# Antibody variants against a cupin domain-containing protein

One aspartate stood out on the target, a cupin domain-containing protein: it sat in a loop, hydrogen-bonded to four consecutive residues of the starting antibody Fv.

Target sequence: MPDYAIVNLLAIDDAVGGRIPGLEGRFSRKHLGSRELGISRFTYAPNVRNPGGHSHREQEEAYVVVGGSGRVRLDDEIHDVRQWDVIRVAPEVVRAFEAGPDGLDLIAVGGHKPEGGDGVPSNSPWPDAR

Starting Fv: VH: QVQLQESGPGLVKPSETLSLTCTVSGFSISTAFLHWVRQAPGKGLEWLGVITGRGETSYNTPFTSRLTISVDTSKNQFSLKLSSVTAADTAVYYCARTGHRAFAHWGQGTLVTVSS VL: EIVLTQSPDFQSVTPKEKVTITCRASQSIYYFLHWYQQKPDQSPKLLIKHASTLESGIPSRFSGSGSGTDFTLTINSLEAEDAATYYCQQSYNYPYTFGQGTKLEIK

Structure prediction before any mutation:
């Protein structure tokens, strides 16, 4: 692998594939050949939510709001988020996002990804179940 | 220090509305998830529902037509109303807050008796 | 709705014995299972969160294990003060649900 790589996240295909209408996710780890960093972009159409939450076995993550606004559930708290907020999430904390009326555009940064996967699903991020 | 305290009438007549308030301190309810749980005498724990600081709710299935949970963030209070009560609604009522999705903080509970 | 079934409903035990209580979920709840102790006329007290994490201030004789559908609470070397009712509870999905409870008494 070269000592550096350059990739445009807009040139990477959406990996969500329509499974969650209004949510796209583009993952650059493999395209960059990165050993220690995962950098992804998630775009949410207006008012779109993650339908489930998730946590990780090992990976700490951070999210940067690069556009729009919304809310994040972090375990038992919901917080408003706006452009240029940075949200650091310990692996075990269940997180889920909801876009505001102008949508939500996130960069996610993950650490080392263990073999065999890291995500742990959860089905109840939002009491009102939209 | 996180504290929750239930208040309200201990005696309610059948067919009337049971009404309780939980006053919280040591945290702001504007970002929190707040729960009601009850326990009939000699019986197990029963989850009633949850509310967020924005008023978003989820109710346990048997209670969806009778239960209303409300929040007043300016007073650090949330409340429970249970309509059309019967003797089966006699219970100790607890308010509780979760931490890491477990019930780490409970009020001391208040007994509400439904009796004519 | 996720049903949690505890076993046994009741157990009479001698001090210093090892006690095991089980909780079985009707579907996978991963690690979103918590254990509580309740003594008469008291609020429930969190013992174990996330199947196996001991809550701060809880004696080390209490431990939890399991994931998915089968979970166990263990009390090593039971003490008289451990006479209580024990509940499991899941937070995987709404509605949150409790097991029916396990009452422990000391002989």
């Amino acid at each position: 692998m070269p000592d550096y790589a350059i990739v445009n996240l807009l040139a990477i295909d959406d990996a969500v594939g329509g499974r969650i209408p209004g949510l796209e996710g583009r993952f650059s780890r493999k395209h960059l050949g990165s050993r220690e960093l995962g950098i992804s972009r998630f775009t949410y159409a207006p008012n779109v939510r993650n339908p489930g939450g998730h946590s990780h076995r090992e990976q700490e993550e951070a999210y940067v709001v690069v556009g729009g606004s919304g809310r994040v559930r972090l375990d038992d708290e919901i917080h408003d988020v706006r452009q240029w907020d940075v949200i650091r999430v310990a692996p075990e904390v269940v997180r889920a996002f909801e876009a505001g009326p102008d949508g939500l555009d996130l960069i996610a940064v993950g650490g080392h990804k263990p073999e065999g996967g890291d995500g742990v699903p959860s089905n109840s991020p939002w009491p009102d179940a939209r | 220090q996180v504290q929750l305290q239930e208040s309200g009438p201990g005696l309610v007549k059948p067919s009337e509305t049971l009404s309780l308030t939980c006053t919280v301190s040591g945290f702001s309810i504007s970002t929190a998830f707040l729960h009601w749980v009850r326990q009939a005498p000699g019986k197990g724990l029963e989850w009633l529902g949850v509310i967020t600081g924005r008023g978003e709710t989820s109710y346990n299935t048997p209670f969806t037509s009778r239960l209303t949970i409300s929040v007043d963030t300016s007073k650090n209070q949330f409340s429970l109303k249970l309509s059309s009560v019967t003797a089966a609604d006699t219970a100790v009522y607890y308010c509780a807050r979760t931490g890491h999705r477990a019930f780490a903080h409970w009020g001391q509970g208040t007994l509400v008796t439904v009796s004519s | 709705e996720i049903v949690l079934t505890q076993s046994p409903d009741f157990q009479s035990v001698t001090p210093k014995e090892k006690v095991t209580i089980t909780c079985r979920a009707s579907q996978s709840i991963y690690y979103f299972l918590h254990w509580y102790q309740q003594k008469p006329d008291q609020s429930p007290k969190l013992l174990i969160k996330h199947a196996s994490t001991l809550e701060s201030g809880i004696p080390s004789r209490f431990s939890g294990s399991g994931s998915g559908t089968d979970f166990t609470l263990t009390i090593n070397s039971l003490e008289a003060e451990d006479a209580a009712t024990y509940y499991c509870q899941q937070s995987y999905n709404y509605p949150y649900t409790f097991g029916q409870g396990t009452k422990l008494e000391i002989k």

That residue was Asp76, and its partners lay in CDR-H3. The heavy chain (HC) also covered the adjoining strand and target Pro127, while the light chain (LC) lay along target Val120 to Ser124. Antibody residues carry HC or LC, and all others belong to the target. Numbering is sequential along each chain rather than by an antibody scheme. All structures and binding effects came from computation, not experiment. Each variant was built on and compared with the template, the best design up to that point.

1. The first variant had aspartate in place of HC Gly99, whose backbone hydrogen-bonded to target Asp76. The replacement was predicted to spare affinity, and the template stayed unchanged. HC Asp99 only grazed Asp76, while LC Tyr94 gained a hydrogen bond to target Arg73. The loss and the gain may have offset each other.

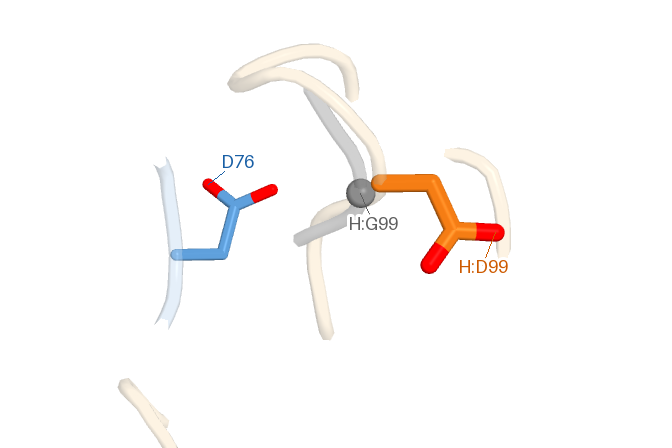
Aspartate in place of HC Gly99 beside target Asp76, with the old residue gray, the new orange and the target blue. In every panel, a dashed line is a polar contact in that particular model; some don't hold up in repeat predictions, and the text doesn't count them.

2. Tyrosine went in place of LC Phe32, which rested against target Val94 and Ser122. In this variant the modelled interaction was strengthened, and it became the template. The ring kept both contacts, added Val120 and Pro121, and hydrogen-bonded to their backbones and to Ser55. The added hydroxyl probably helped by reaching polar partners without sacrificing aromatic packing.

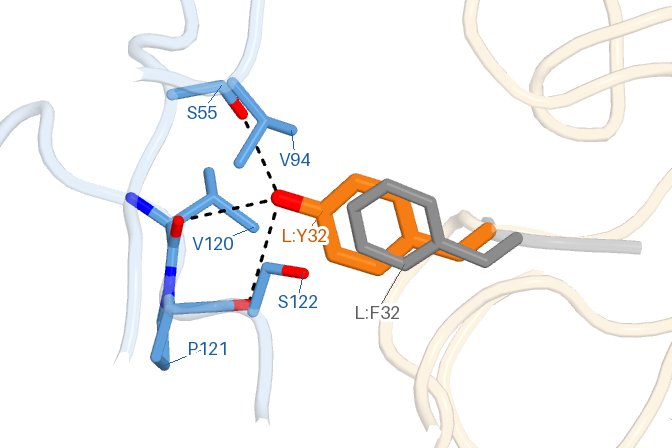
Tyrosine in place of LC Phe32, with target Ser55, Val94 and Val120 to Ser122.

3. Histidine was tried in place of HC Phe33, which lay against target Arg73, Asp76, Glu77, Ile78 and Pro127 and shared a backbone hydrogen bond with Asp76. The complex was predicted to form far less readily. No reliable bound structure emerged, so new contacts could not be assigned. A more polar ring may have been a poor partner for Ile78 and Pro127.

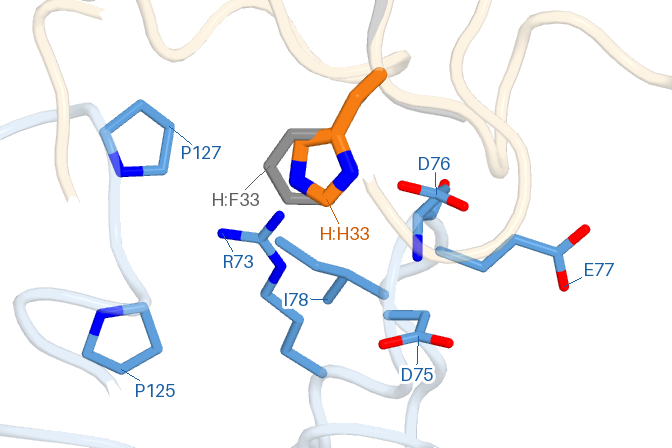
Histidine in place of HC Phe33, overlaid on the template's pose near target Arg73, Ile78 and Pro127.

4. This variant carried lysine in place of LC Asn93, which touched target Asn123. The replacement compromised predicted affinity. Lysine still met Asn123, but neighbouring LC Tyr94 lost its hydrogen bond to Arg73 and settled against Ser124. The cost may therefore have come from disturbing the adjacent residue.

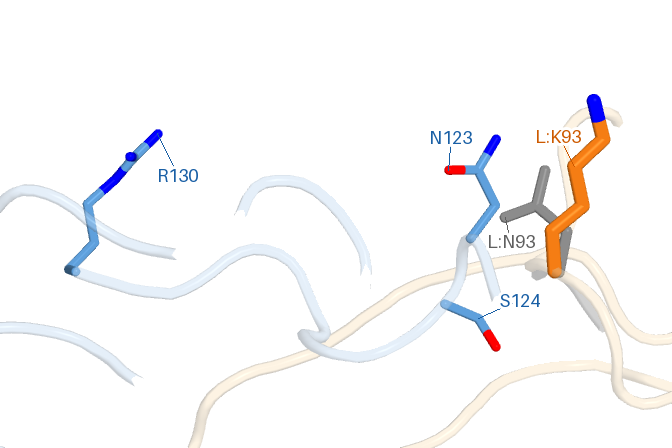
Lysine in place of LC Asn93, with target Asn123, Ser124 and Arg130.

5. Asparagine in place of HC His100 came together with leucine in place of LC Tyr30. The histidine had hydrogen-bonded to target Asp75 and Asp76 and touched target Glu92, while the tyrosine had covered Val120 and Pro121. The computed interaction was greatly weakened. Both smaller residues scarcely reached the target, and LC Tyr32 lost its bonds to Ser55 and Val120. Loosening at both patches was the likely cause, though their shares could not be separated.

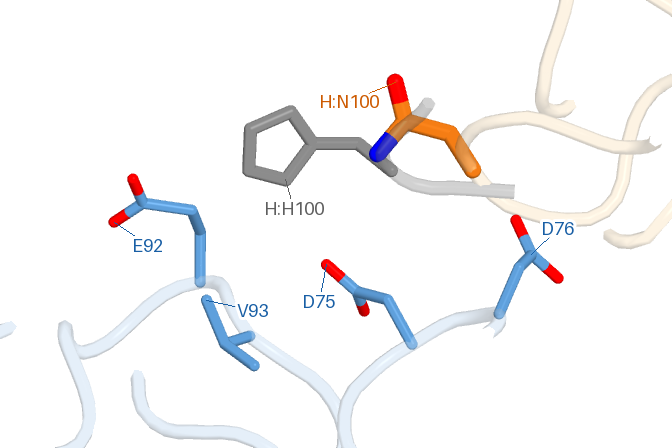
Asparagine in place of HC His100, with target Asp75, Asp76 and Glu92.

6. Tyrosine went in place of LC His50, which leaned on target Glu92. The complex was expected to form less readily. Tyrosine kept that contact and added a hydrogen bond to Asp75, but the backbones of HC Gly99, HC His100 and HC Arg101 all lost their bonds to Asp76. The larger ring may have nudged CDR-H3 aside, so that a local gain cost more elsewhere.

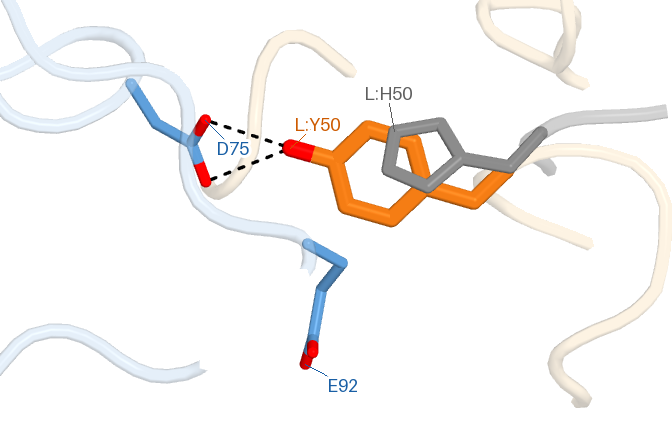
Tyrosine in place of LC His50, with target Asp75 and Glu92.

7. Asparagine was put in place of HC Phe33, the ring set among target Arg73, Asp76 to Ile78, and Pro127. The replacement severely compromised predicted affinity. The model could not place this antibody with confidence. A small polar amide presumably offered too little nonpolar surface to stand in for the ring.

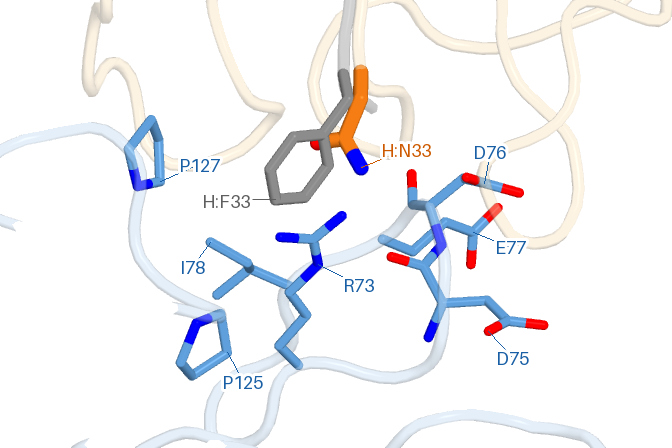
Asparagine in place of HC Phe33, overlaid on the template's pose near target Asp76, Ile78 and Pro127.

8. Tyrosine in place of HC Phe33 was paired with leucine in place of LC Tyr30. The old residues had covered the patch around target Ile78 and the Val120 and Pro121 pair, respectively. In this variant the modelled interaction was much weakened, and no dependable binding geometry was found. Burying a hydroxyl may have been costly, but LC Leu30, also present in variant 5, could have been responsible too.

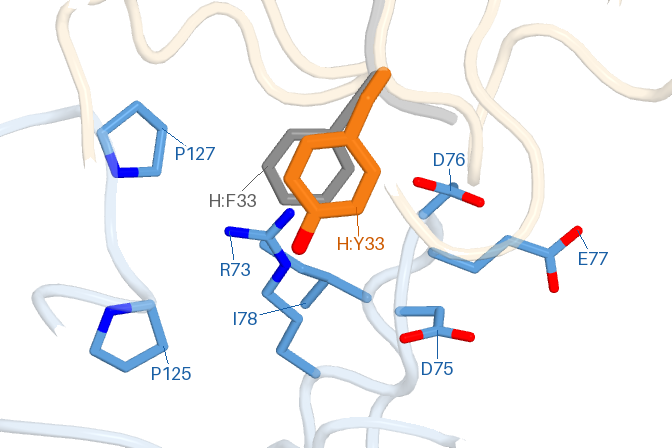
Tyrosine in place of HC Phe33, overlaid on the template's pose near target Arg73, Ile78 and Pro127.

9. Leucine in place of HC Phe33 was combined with glutamate in place of LC Tyr92. The phenylalanine had occupied the Ile78 patch, and the tyrosine had lain along target Ser122 and Asn123. The complex was predicted to form more readily, and both replacements entered the template. Leucine no longer packed against Asp76 but kept the backbone bond and the other contacts, while HC Thr52 now reached Ile78. Glutamate added a hydrogen bond to Asn123. A compact hydrophobic fit, the extra bond or both could have accounted for the gain.

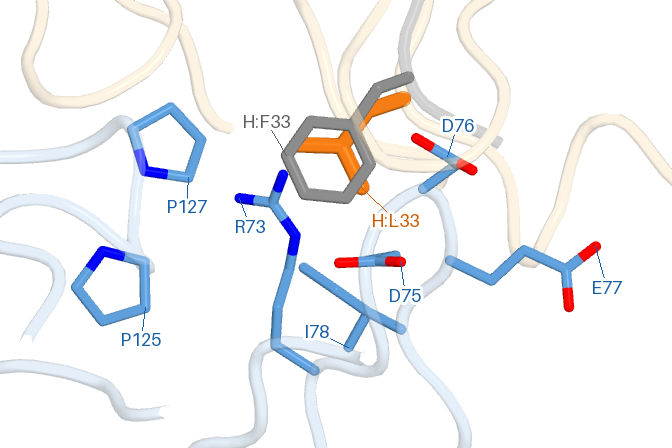
Leucine in place of HC Phe33, with target Arg73, Glu77, Ile78 and Pro127.

10. Serine went in place of HC Ala32, which only brushed target Asp76. The replacement spared predicted affinity and was not carried forward. Serine made similarly faint contact with Asp76 and Glu77, suggesting that neither small side chain contributed much.

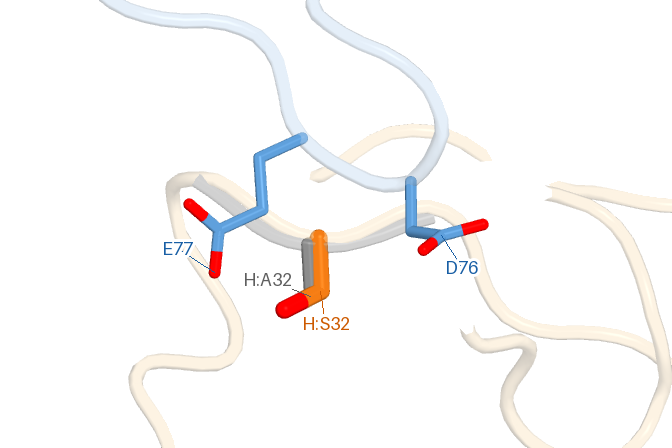
Serine in place of HC Ala32, with target Asp76 and Glu77.

11. Leucine was tried in place of LC Glu92, which touched target Ser122 and held Asn123 through backbone and side-chain hydrogen bonds. The computed interaction was weakened. Leucine retained only the Ser122 contact, and LC Tyr94 lost its packing against Ser124. This argued for a hydrogen-bonding side chain here, although it did not show which replacement had driven variant 9.

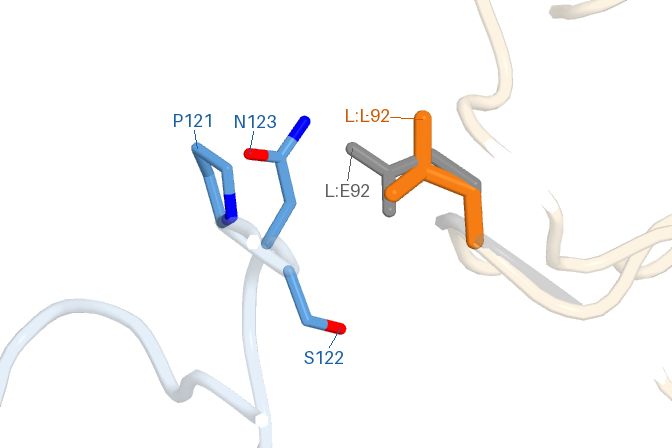
Leucine in place of LC Glu92, with target Pro121, Ser122 and Asn123.

12. This variant had leucine in place of HC Arg101, which lay against target Asp75 and Val94, bonded to Asp76 through its backbone and sat near Arg73. The complex was expected to form more readily, and the variant became the template. Leucine preserved the packing and the backbone bond. It probably supplied the useful hydrocarbon portion of arginine without a positive charge to repel Arg73.

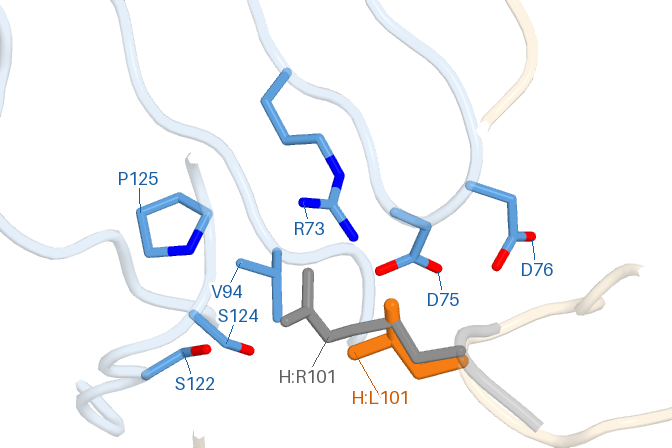
Leucine in place of HC Arg101, with target Arg73, Asp75, Asp76 and Val94.

13. Glutamate went in place of HC Leu33, which nestled among target Arg73, Glu77, Ile78 and Pro127. The replacement sharply compromised modelled affinity. Glutamate formed a salt bridge with Arg73, but both it and HC Thr52 lost contact with Ile78, and LC Tyr32 lost its bonds to the target backbone. The ion pair apparently could not repay the lost packing and the cost of stripping water from a carboxylate.

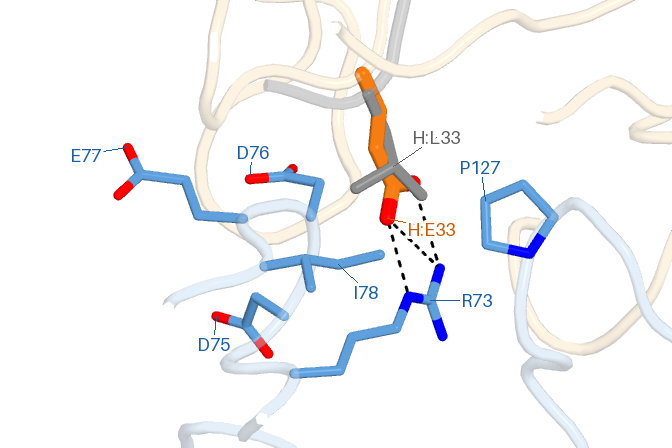
Glutamate in place of HC Leu33, with target Arg73, Asp76, Ile78 and Pro127.

14. Methionine in place of HC Leu101 came with serine in place of LC Asn93. The leucine had contacted target Asp75 and Val94, and the asparagine Asn123. In this variant the predicted interaction was preserved, and the template was kept. Methionine held Asp75 and the backbone bond to Asp76 but gave up Val94, while serine hardly reached Asn123 or Ser124. These thinner contacts did not explain the unchanged result.

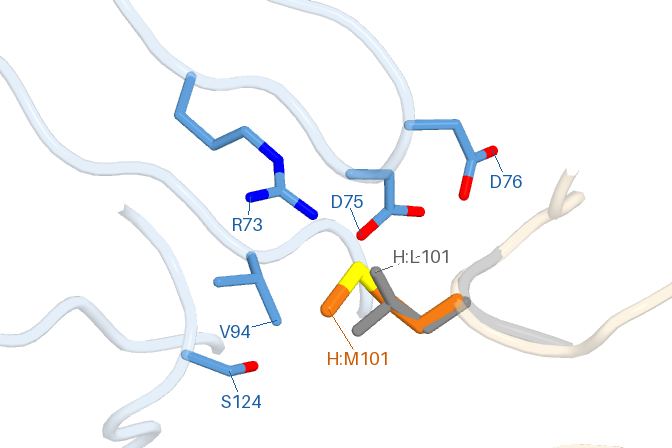
Methionine in place of HC Leu101, with target Asp75, Asp76 and Val94.

15. Lysine was put in place of HC Thr52, which sat against target Ile78 and Pro127. The complex was predicted to form far less readily, and its geometry was too uncertain to interpret. A long, charged side chain probably fitted badly against these two nonpolar residues.

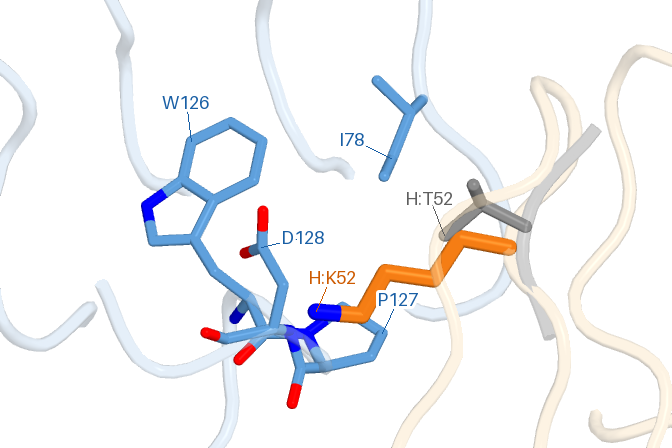
Lysine in place of HC Thr52, overlaid on the template's pose near target Ile78, Trp126 and Pro127.

16. Glycine in place of HC Leu33 was paired with threonine in place of HC Val50. Both old residues had touched target Pro127, and the leucine also Arg73, Glu77 and Ile78. The modelled interaction was greatly weakened. Neither new residue made much contact, and HC Thr31 lost its backbone bond to Ile78. New hydrogen bonds from HC His35 and HC Ser58 seemingly could not make up for the missing hydrophobic packing, though neither replacement was tested alone.

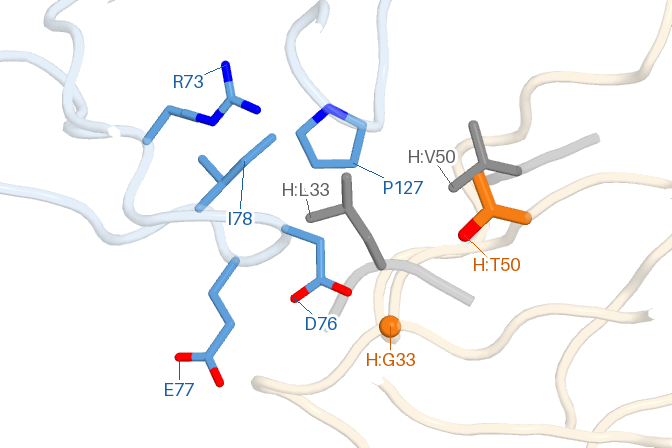
Glycine in place of HC Leu33 and threonine in place of HC Val50, with target Arg73, Ile78 and Pro127.

The best design overall was variant 12, predicted to bind far better than the starting Fv. It differed from the start in carrying HC Leu33, HC Leu101, LC Tyr32 and LC Glu92.

Final Fv: VH: QVQLQESGPGLVKPSETLSLTCTVSGFSISTALLHWVRQAPGKGLEWLGVITGRGETSYNTPFTSRLTISVDTSKNQFSLKLSSVTAADTAVYYCARTGHLAFAHWGQGTLVTVSS VL: EIVLTQSPDFQSVTPKEKVTITCRASQSIYYYLHWYQQKPDQSPKLLIKHASTLESGIPSRFSGSGSGTDFTLTINSLEAEDAATYYCQQSENYPYTFGQGTKLEIK

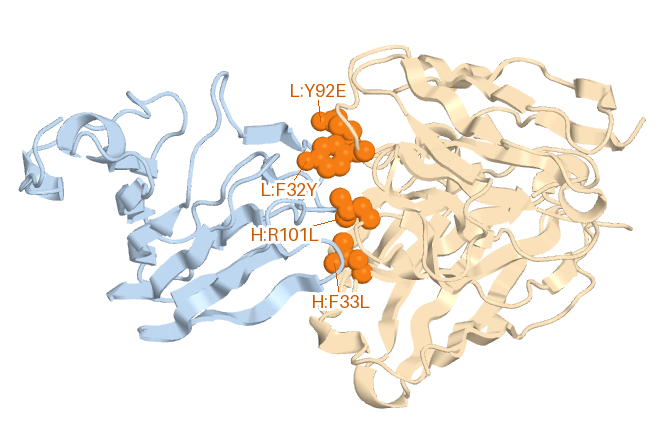
The whole final complex, with the target pale blue, the antibody pale orange and the side chains that differ from the start as orange spheres.

The predictions favored a nonpolar side chain at HC 33, facing target Ile78 and Pro127 and supported by compact HC Val50 and HC Thr52. Leucine or phenylalanine served there, whereas every variant with a polar residue or glycine fared far worse. Around Asp76, they favored keeping the hydrogen bonds from HC Thr98, HC His100 and the HC 101 backbone, with an uncharged, hydrophobic side chain at HC 101 beside Arg73.

On the light chain, they favored side chains that could both pack and hydrogen-bond along Val120 to Ser124: tyrosine over phenylalanine at LC 32, and glutamate over leucine at LC 92. They disfavored lysine at HC 52 or LC 93, tyrosine at LC 50, and shrinking HC His100 and LC Tyr30 together. A new hydrogen bond or salt bridge was not enough to improve predicted binding when it came at the expense of the hydrophobic core or much of the network around Asp76.